Q: A phenylalanine on a strand of the RNA-binding protein Hfq, from Desulforudis audaxviator, faces the helices of a 94-residue minibinder.

The target sequence is: MSKTQINLQDAFLNQLRKENIPVTIFLVNGFQLKGAVRGFDNFTVILESDGKQLMVYKHAISTVSPSRPVNTSATPEHRNVGQ

The starting binder is: SPRVRISLAELLAVARARGVDVDDPETRAQARRQLRNLQRRGSRADEMLRVLEEFRAEFEHMKAEESALSPSIARGVRNSLLFVDALEEIVRAN

Here is the predicted structure of the unmutated complex.
Amino acid sequence: MSKTQINLQDAFLNQLRKENIPVTIFLVNGFQLKGAVRGFDNFTVILESDGKQLMVYKHAISTVSPSRPVNTSATPEHRNVGQ
Amino acid sequence: SPRVRISLAELLAVARARGVDVDDPETRAQARRQLRNLQRRGSRADEMLRVLEEFRAEFEHMKAEESALSPSIARGVRNSLLFVDALEEIVRAN
């Protein structure tokens, strides 16, 4: 069994970015942002909305809702990366 | 601290008095989400005031980057800060 440990949050965000899936981001304060994930790091997500890029702090995000299903078969246990 | 119950109608009435166009459906939906998220975090006045401080801080961060926001988003952030003001007023009145 692979010892690779995958951050599910990062894998999910990366798939949204790679597939250019439109998302709705719900913030903990009730605000709603629509756009596409352009990048992220440990603390932030870069969202392109209405032609402008917004930096959104991960601690302010409640939910990231994709406009269509994301390929969950990227789950590390089921996918076992050959290394 | 005392338990506080806030209805959407009460929030919208106070927000209208503060100049928010509460007849706009998107603005009402935003108010509804803010109220729901507040009440999921606490039902007592001190809990709610602490949560509202958190909400204000995030909206103020977005407002500080206003030139990077679309006009629609910028308006939404300004309305959201007015909803925070309205909610604080209601909580402190109870």
């Amino acid at each position: 069994m692979s010892k690779t440990q995958i951050n599910l949050q990062d894998a999910f965000l990366n798939q949204l970015r790679k597939e250019n899936i439109p998302v709705t981001i719900f913030l903990v304060n009730g605000f709603q942002l629509k756009g596409a994930v352009r990048g992220f790091d440990n603390f932030t997500v870069i969202l392109e909305s209405d032609g402008k890029q917004l930096m959104v702090y991960k601690h302010a995000i409640s939910t990231v809702s994709p406009s269509r299903p994301v390929n969950t078969s990227a789950t590390p246990e089921h996918r076992n990366v050959g290394q | 601290s005392p338990r506080v119950r806030i209805s959407l109608a009460e929030l919208l009435a106070v927000a209208r008095a503060r100049g928010v166009d509460v007849d706009d459906p998107e603005t009402r939906a935003q108010a509804r989400r803010q109220l729901r998220n507040l009440q999921r975090r606490g039902s007592r006045a001190d809990e709610m005031l602490r949560v509202l401080e958190e909400f204000r801080a995030e909206f103020e961060h977005m407002k500080a980057e206003e030139s990077a926001l679309s006009p629609s988003i910028a308006r939404g952030v300004r309305n959201s800060l007015l909803f925070v003001d309205a909610l604080e007023e209601i909580v402190r009145a109870n």

What surrounds that phenylalanine?

A: Hfq F31 lies between the V28–N29 loop and strand residues including L33, L54 and M55. All structures and outcomes here are computed, with no experimental backing.

Q: Binder Q34, in helix 2, grazes Hfq N29 and G30. Would Q34M likely compromise the binder's hold?

A: Unlikely; the predicted hold tightens slightly, and this mutant becomes the parent. Methionine brushes the same residues, so the contacts offer no explanation.

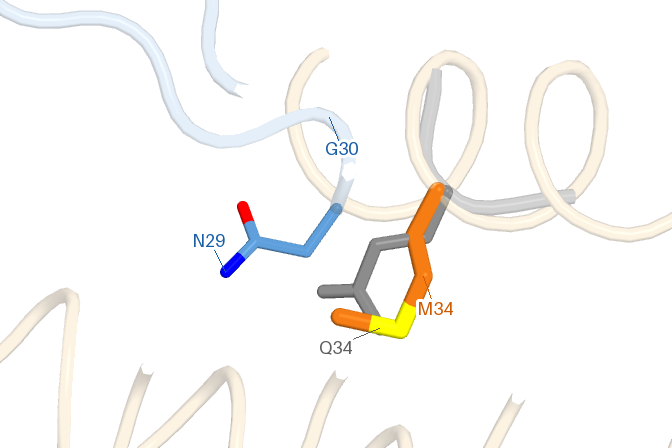
Q34M beside Hfq N29 and G30, with the old side chain gray, the new one orange and target residues blue. The close-ups each come from a single predicted structure, whose polar contacts are dashed; the discussion ignores those that don't recur across predictions.

Q: Binder E58, in helix 3, rests on Hfq A60. How would you categorise E58I?

A: Strongly affinity-reducing, by prediction. No reliable pose emerges, leaving the cause unclear.

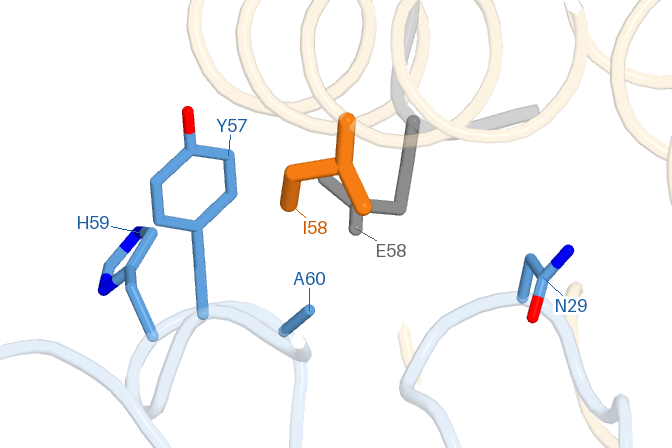
E58I with Hfq N29, Y57, H59 and A60.

Q: Binder R33 contacts Hfq F26 and hydrogen-bonds to its Q32 and G30 backbone. Binder A68 skims Hfq K52 to L54, and binder V77 meets Hfq F31. How do R33L, A68W and V77I together change affinity?

A: They are predicted to lower it greatly, with no dependable complex. Leucine cannot make arginine's hydrogen bonds, but any of the three could be responsible.

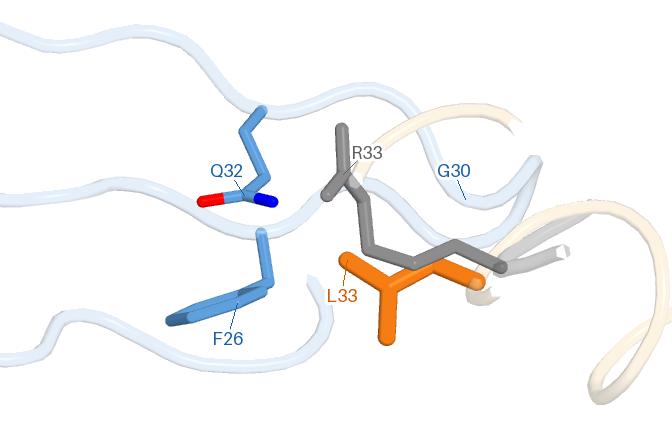
R33L with Hfq F26, G30 and Q32.

Q: Binder H61, in helix 3, leans on Hfq Y57. Does H61F strengthen, weaken or preserve binding?

A: Probably weakens it, by this estimate. The ring also reaches Hfq M55, but binder R33 and S70 lose hydrogen bonds to Hfq Q32 and D50, perhaps outweighing that gain.

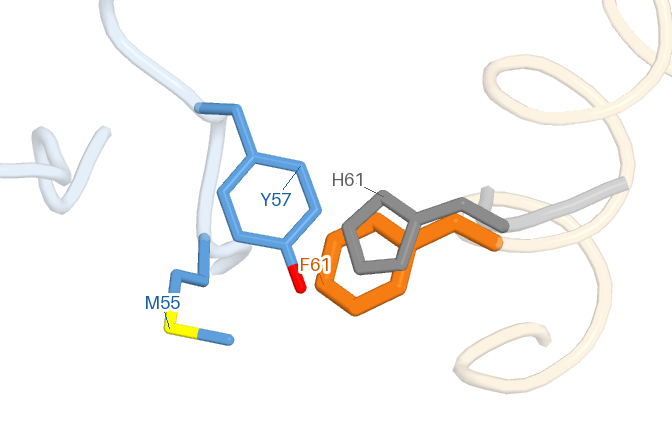
H61F with Hfq M55 and Y57.

Q: Along binder helix 3, E58 meets Hfq A60, M62 covers Hfq F31 and L33, and E65 hardly reaches Hfq L54 and M55. Is binding lower or higher after E58I, M62L and E65Q?

A: Higher, as modelled, making this the parent. Binder I58 keeps Hfq A60, L62 bridges Hfq F31 and L54, and Q65 lies against Hfq L54 and M55, hydrogen-bonding to the latter's backbone. An amide can donate a bond to a strand, which glutamate cannot. Since E58I alone fares badly, one or both companions presumably compensate.

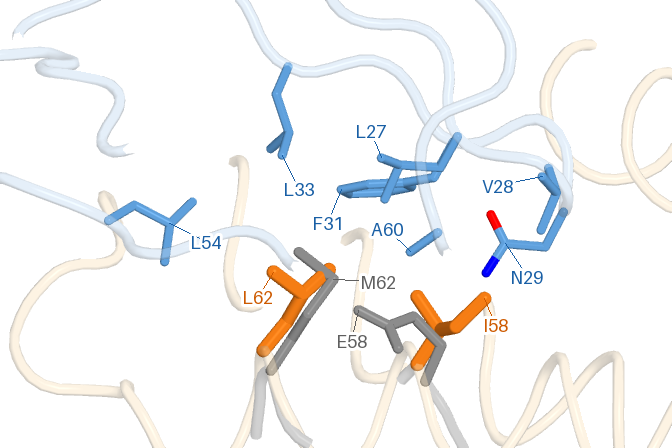
M62L and E58I with Hfq F31, L33, L54 and A60.

Q: Binder I73, in helix 4, sits against Hfq F31 and L33. Can I73E be regarded as beneficial?

A: No, it is predicted to be detrimental. Glutamate keeps both contacts and bonds to the Hfq K34 backbone, but binder Q30 leaves Hfq F31 and contacts around Hfq N29 rearrange. Charge beside hydrophobic residues may carry a cost in this parent.

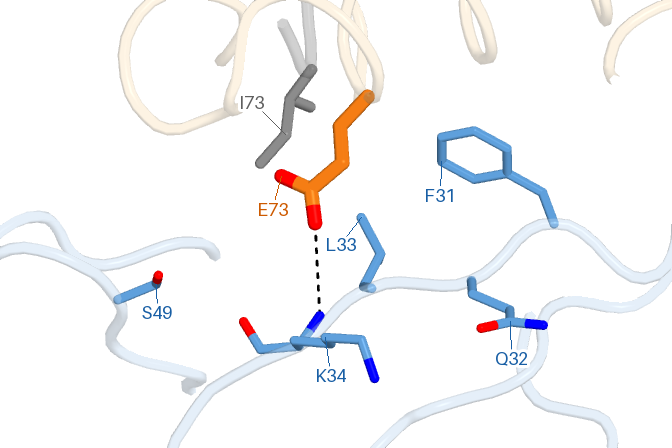
I73E with Hfq F31, L33 and K34.

Q: Binder Q30 touches Hfq F31, as does I73, while binder N37 meets Hfq N29 and bonds to the V28 backbone. Would Q30S, N37Q and I73F compromise the hold?

A: Yes, severely, in the prediction. Binder S30 has no lasting contact, Q37 loses the backbone bond, F73 only skims the target, and L62 and L69 leave Hfq L54. The altered sizes may fit poorly, though no replacement is isolated.

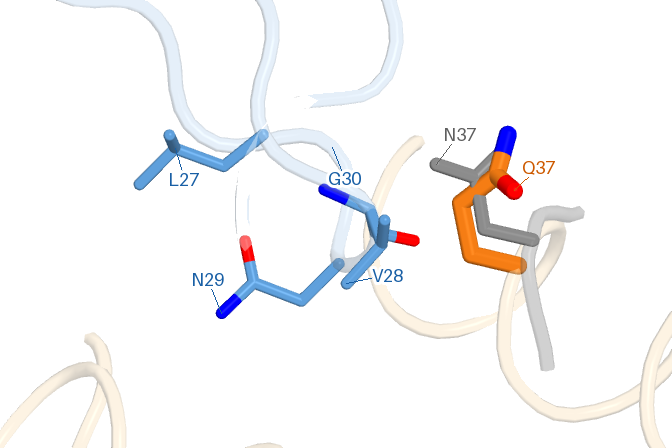
N37Q with Hfq V28 and N29.

Q: Binder Q30 rests on Hfq F31, and binder M34 grazes Hfq N29. How would you categorise Q30R with M34A?

A: Affinity-reducing, as computed. Both positions keep those contacts, yet binder N37 loses its bond to Hfq V28 and binder L62 leaves Hfq F31, suggesting an indirect shift.

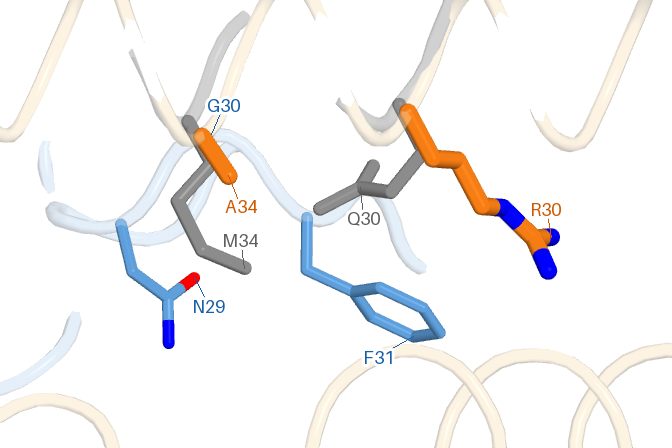
Q30R and M34A with Hfq N29, G30 and F31.

Q: Take those two positions again, plus binder Q65, which bonds to the Hfq M55 backbone. How do Q30V, M34D and Q65Y change affinity?

A: Predicted affinity falls sharply, and the binder cannot be placed reliably. Trading the bonding amide for a bulky ring is one possible cause among the three.

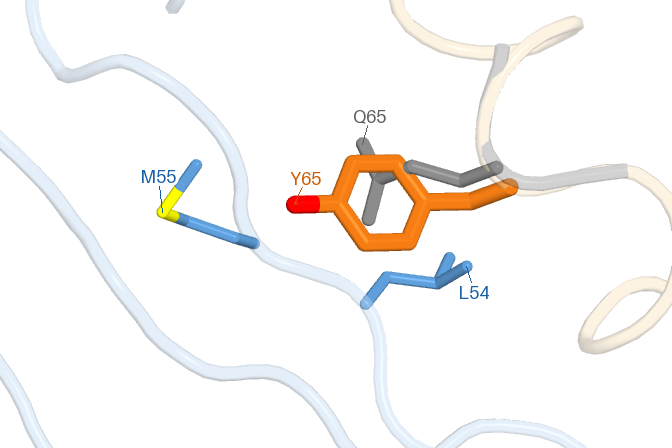
Q65Y with Hfq L54 and M55.

Q: Binder L62 spans Hfq F31 and L54. What is your best estimate for L62V?

A: It weakens binding, by this estimate. Valine reaches only Hfq L54, and binder S67, L69 and I73 also lose contacts. It is probably too short to bridge the patch.

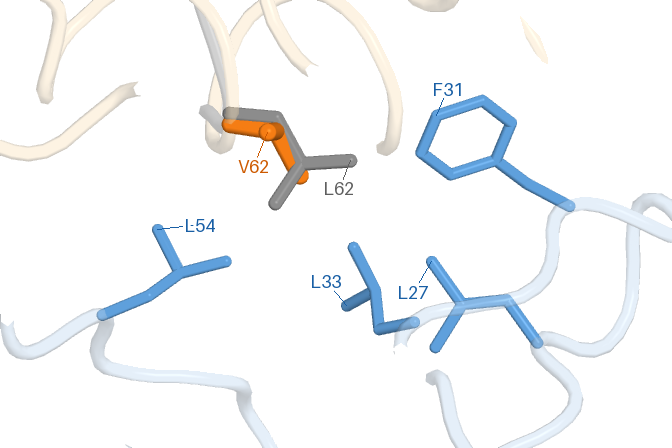
L62V with Hfq F31, L33 and L54.

Q: Binder Q30, in helix 2, lies against Hfq F31. Is binding lower or higher after Q30F?

A: Lower, as modelled. The ring touches Hfq G30 and F31, and binder S70 regains its bond to Hfq D50, but binder N37 stops packing against Hfq N29. The bulk may unsettle helix 2.

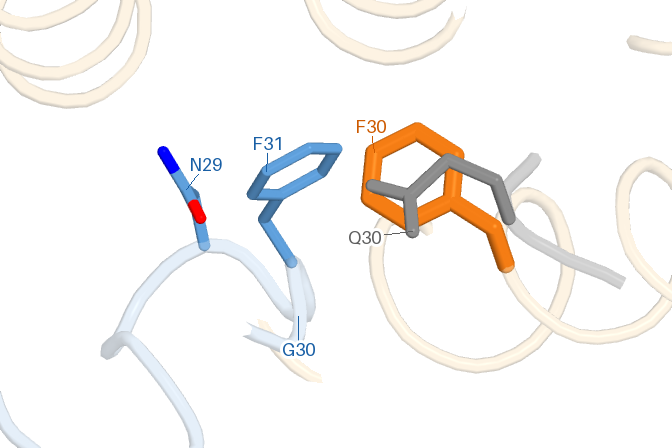
Q30F with Hfq N29, G30 and F31.

Q: Binder M34 brushes Hfq N29, and binder I73 covers Hfq F31 and L33. Are M34L and I73F beneficial together?

A: No, they are predicted to be very detrimental, yielding no trustworthy pose. Both mutants containing I73F fare badly, hinting that the ring fits poorly, but neither isolates it.

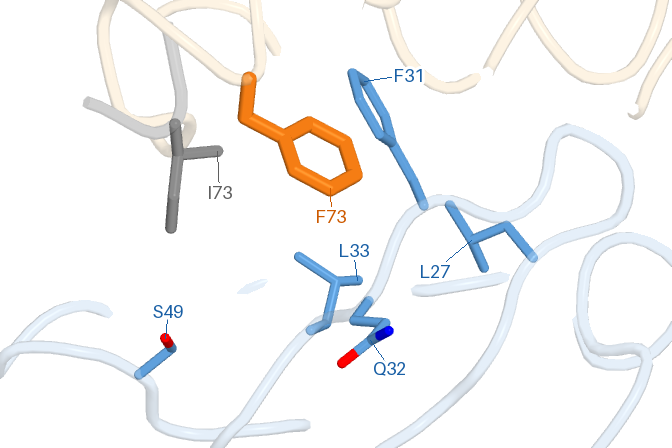
I73F with Hfq F31, Q32 and L33.

Q: Binder G42, in a loop, has no stable target contact, while I73 meets Hfq F31 and L33. Would G42A with I73E compromise the hold?

A: Unlikely; the predicted hold tightens, and this becomes the parent. Binder E73 touches Hfq L33 and bonds to the K34 backbone, while binder A42 stays off the target. I73E alone hurts the same parent, so G42A makes the difference, perhaps by stiffening the loop.

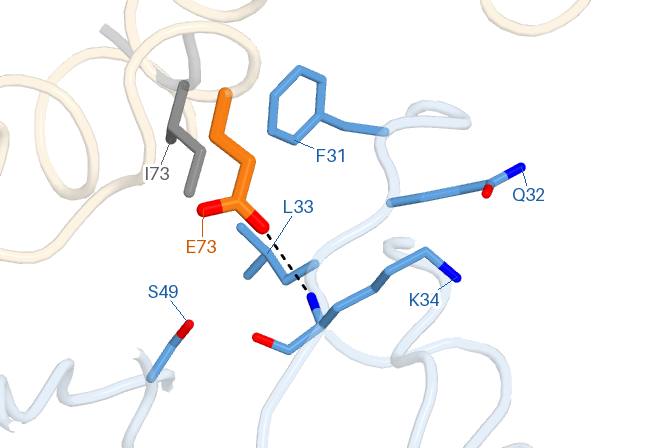
I73E with Hfq F31, L33 and K34.

Q: Binder Q30 contacts Hfq F31, which binder G76 in helix 4 scarcely reaches. How would you categorise Q30F with G76L?

A: Affinity-reducing, by prediction. Both new side chains meet Hfq F31, but binder R33 and N37 lose packing and E73 loses its backbone bond. This resembles Q30F alone, so the effect of G76L is uncertain.

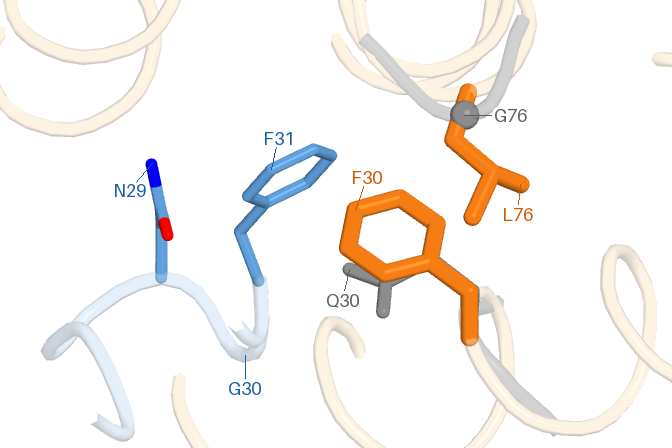
Q30F and G76L with Hfq N29, G30 and F31.

Q: Binder S80, in helix 4, lightly touches Hfq F31. How does S80G change affinity?

A: It raises predicted affinity, giving a new parent. Glycine makes no steady contact. Binder F55 gains Hfq V28, although binder N37 loses its packing and E73 its backbone bond. Removing the side chain may let the helices settle differently, but the contacts do not clearly explain the gain.

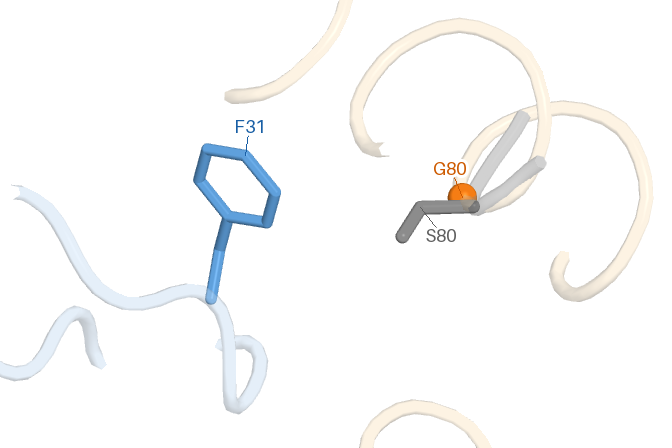
S80G with Hfq F31.

Q: Binder R33 and Q65 bond to the backbones of Hfq G30 and M55, and binder E54 grazes Hfq V28. Do R33N, E54V and Q65L strengthen, weaken or preserve binding?

A: They weaken it, by this estimate. Both bonds vanish, as expected from the shorter asparagine and nonpolar leucine, while V54 stays peripheral. Binder R41 takes over from N37 in bonding to Hfq V28. The lost bonds are a plausible cause, though their shares cannot be separated.

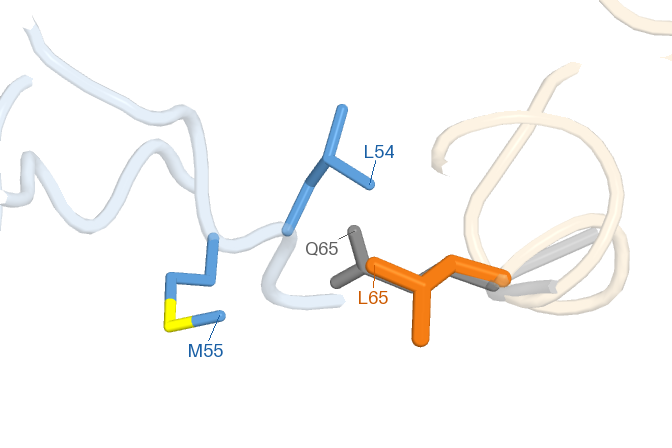
Q65L with Hfq L54 and M55.

Q: Which design ranks best overall?

A: The one carrying Q34M, G42A, E58I, M62L, E65Q, I73E and S80G. It ranks far above the start, with a confidently predicted interface.

Its sequence is: SPRVRISLAELLAVARARGVDVDDPETRAQARRMLRNLQRRASRADEMLRVLEEFRAIFEHLKAQESALSPSEARGVRNGLLFVDALEEIVRAN

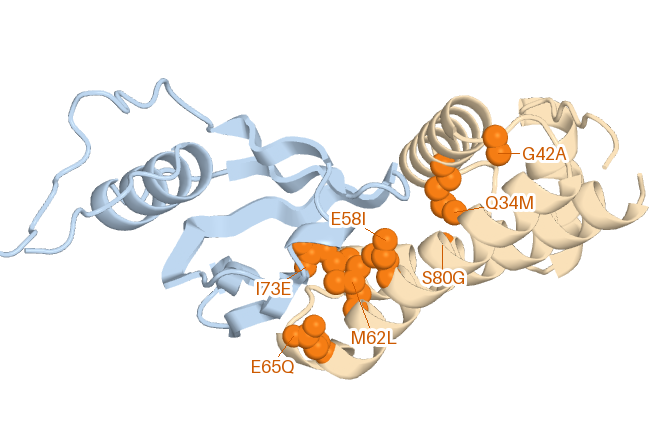
The final complex, with Hfq pale blue, the binder pale orange and side chains that differ from the start as orange spheres.

Q: What does this target want from a binder?

A: The predictions favor hydrophobic cover with polar anchors to the target's backbone. Binder F59, L62 and V77 surround Hfq F31 alongside binder Q30, and leucine at 62 also reaches Hfq L54, as do binder A68 and L69. Binder F55 and I58 cover the target loop around N29, and binder H61 meets Hfq M55 and Y57.

The anchors are binder R33, N37 and Q65, whose polar side chains bond to the backbones of Hfq G30, V28 and M55. The predictions also favor glycine at binder position 80, but support I58 and E73 only with their accompanying replacements.

They argue against shortening L62, placing phenylalanine at 30 and probably at 61 or 73, and combinations that remove the anchors. An added contact is no guarantee of improvement when others are lost around it.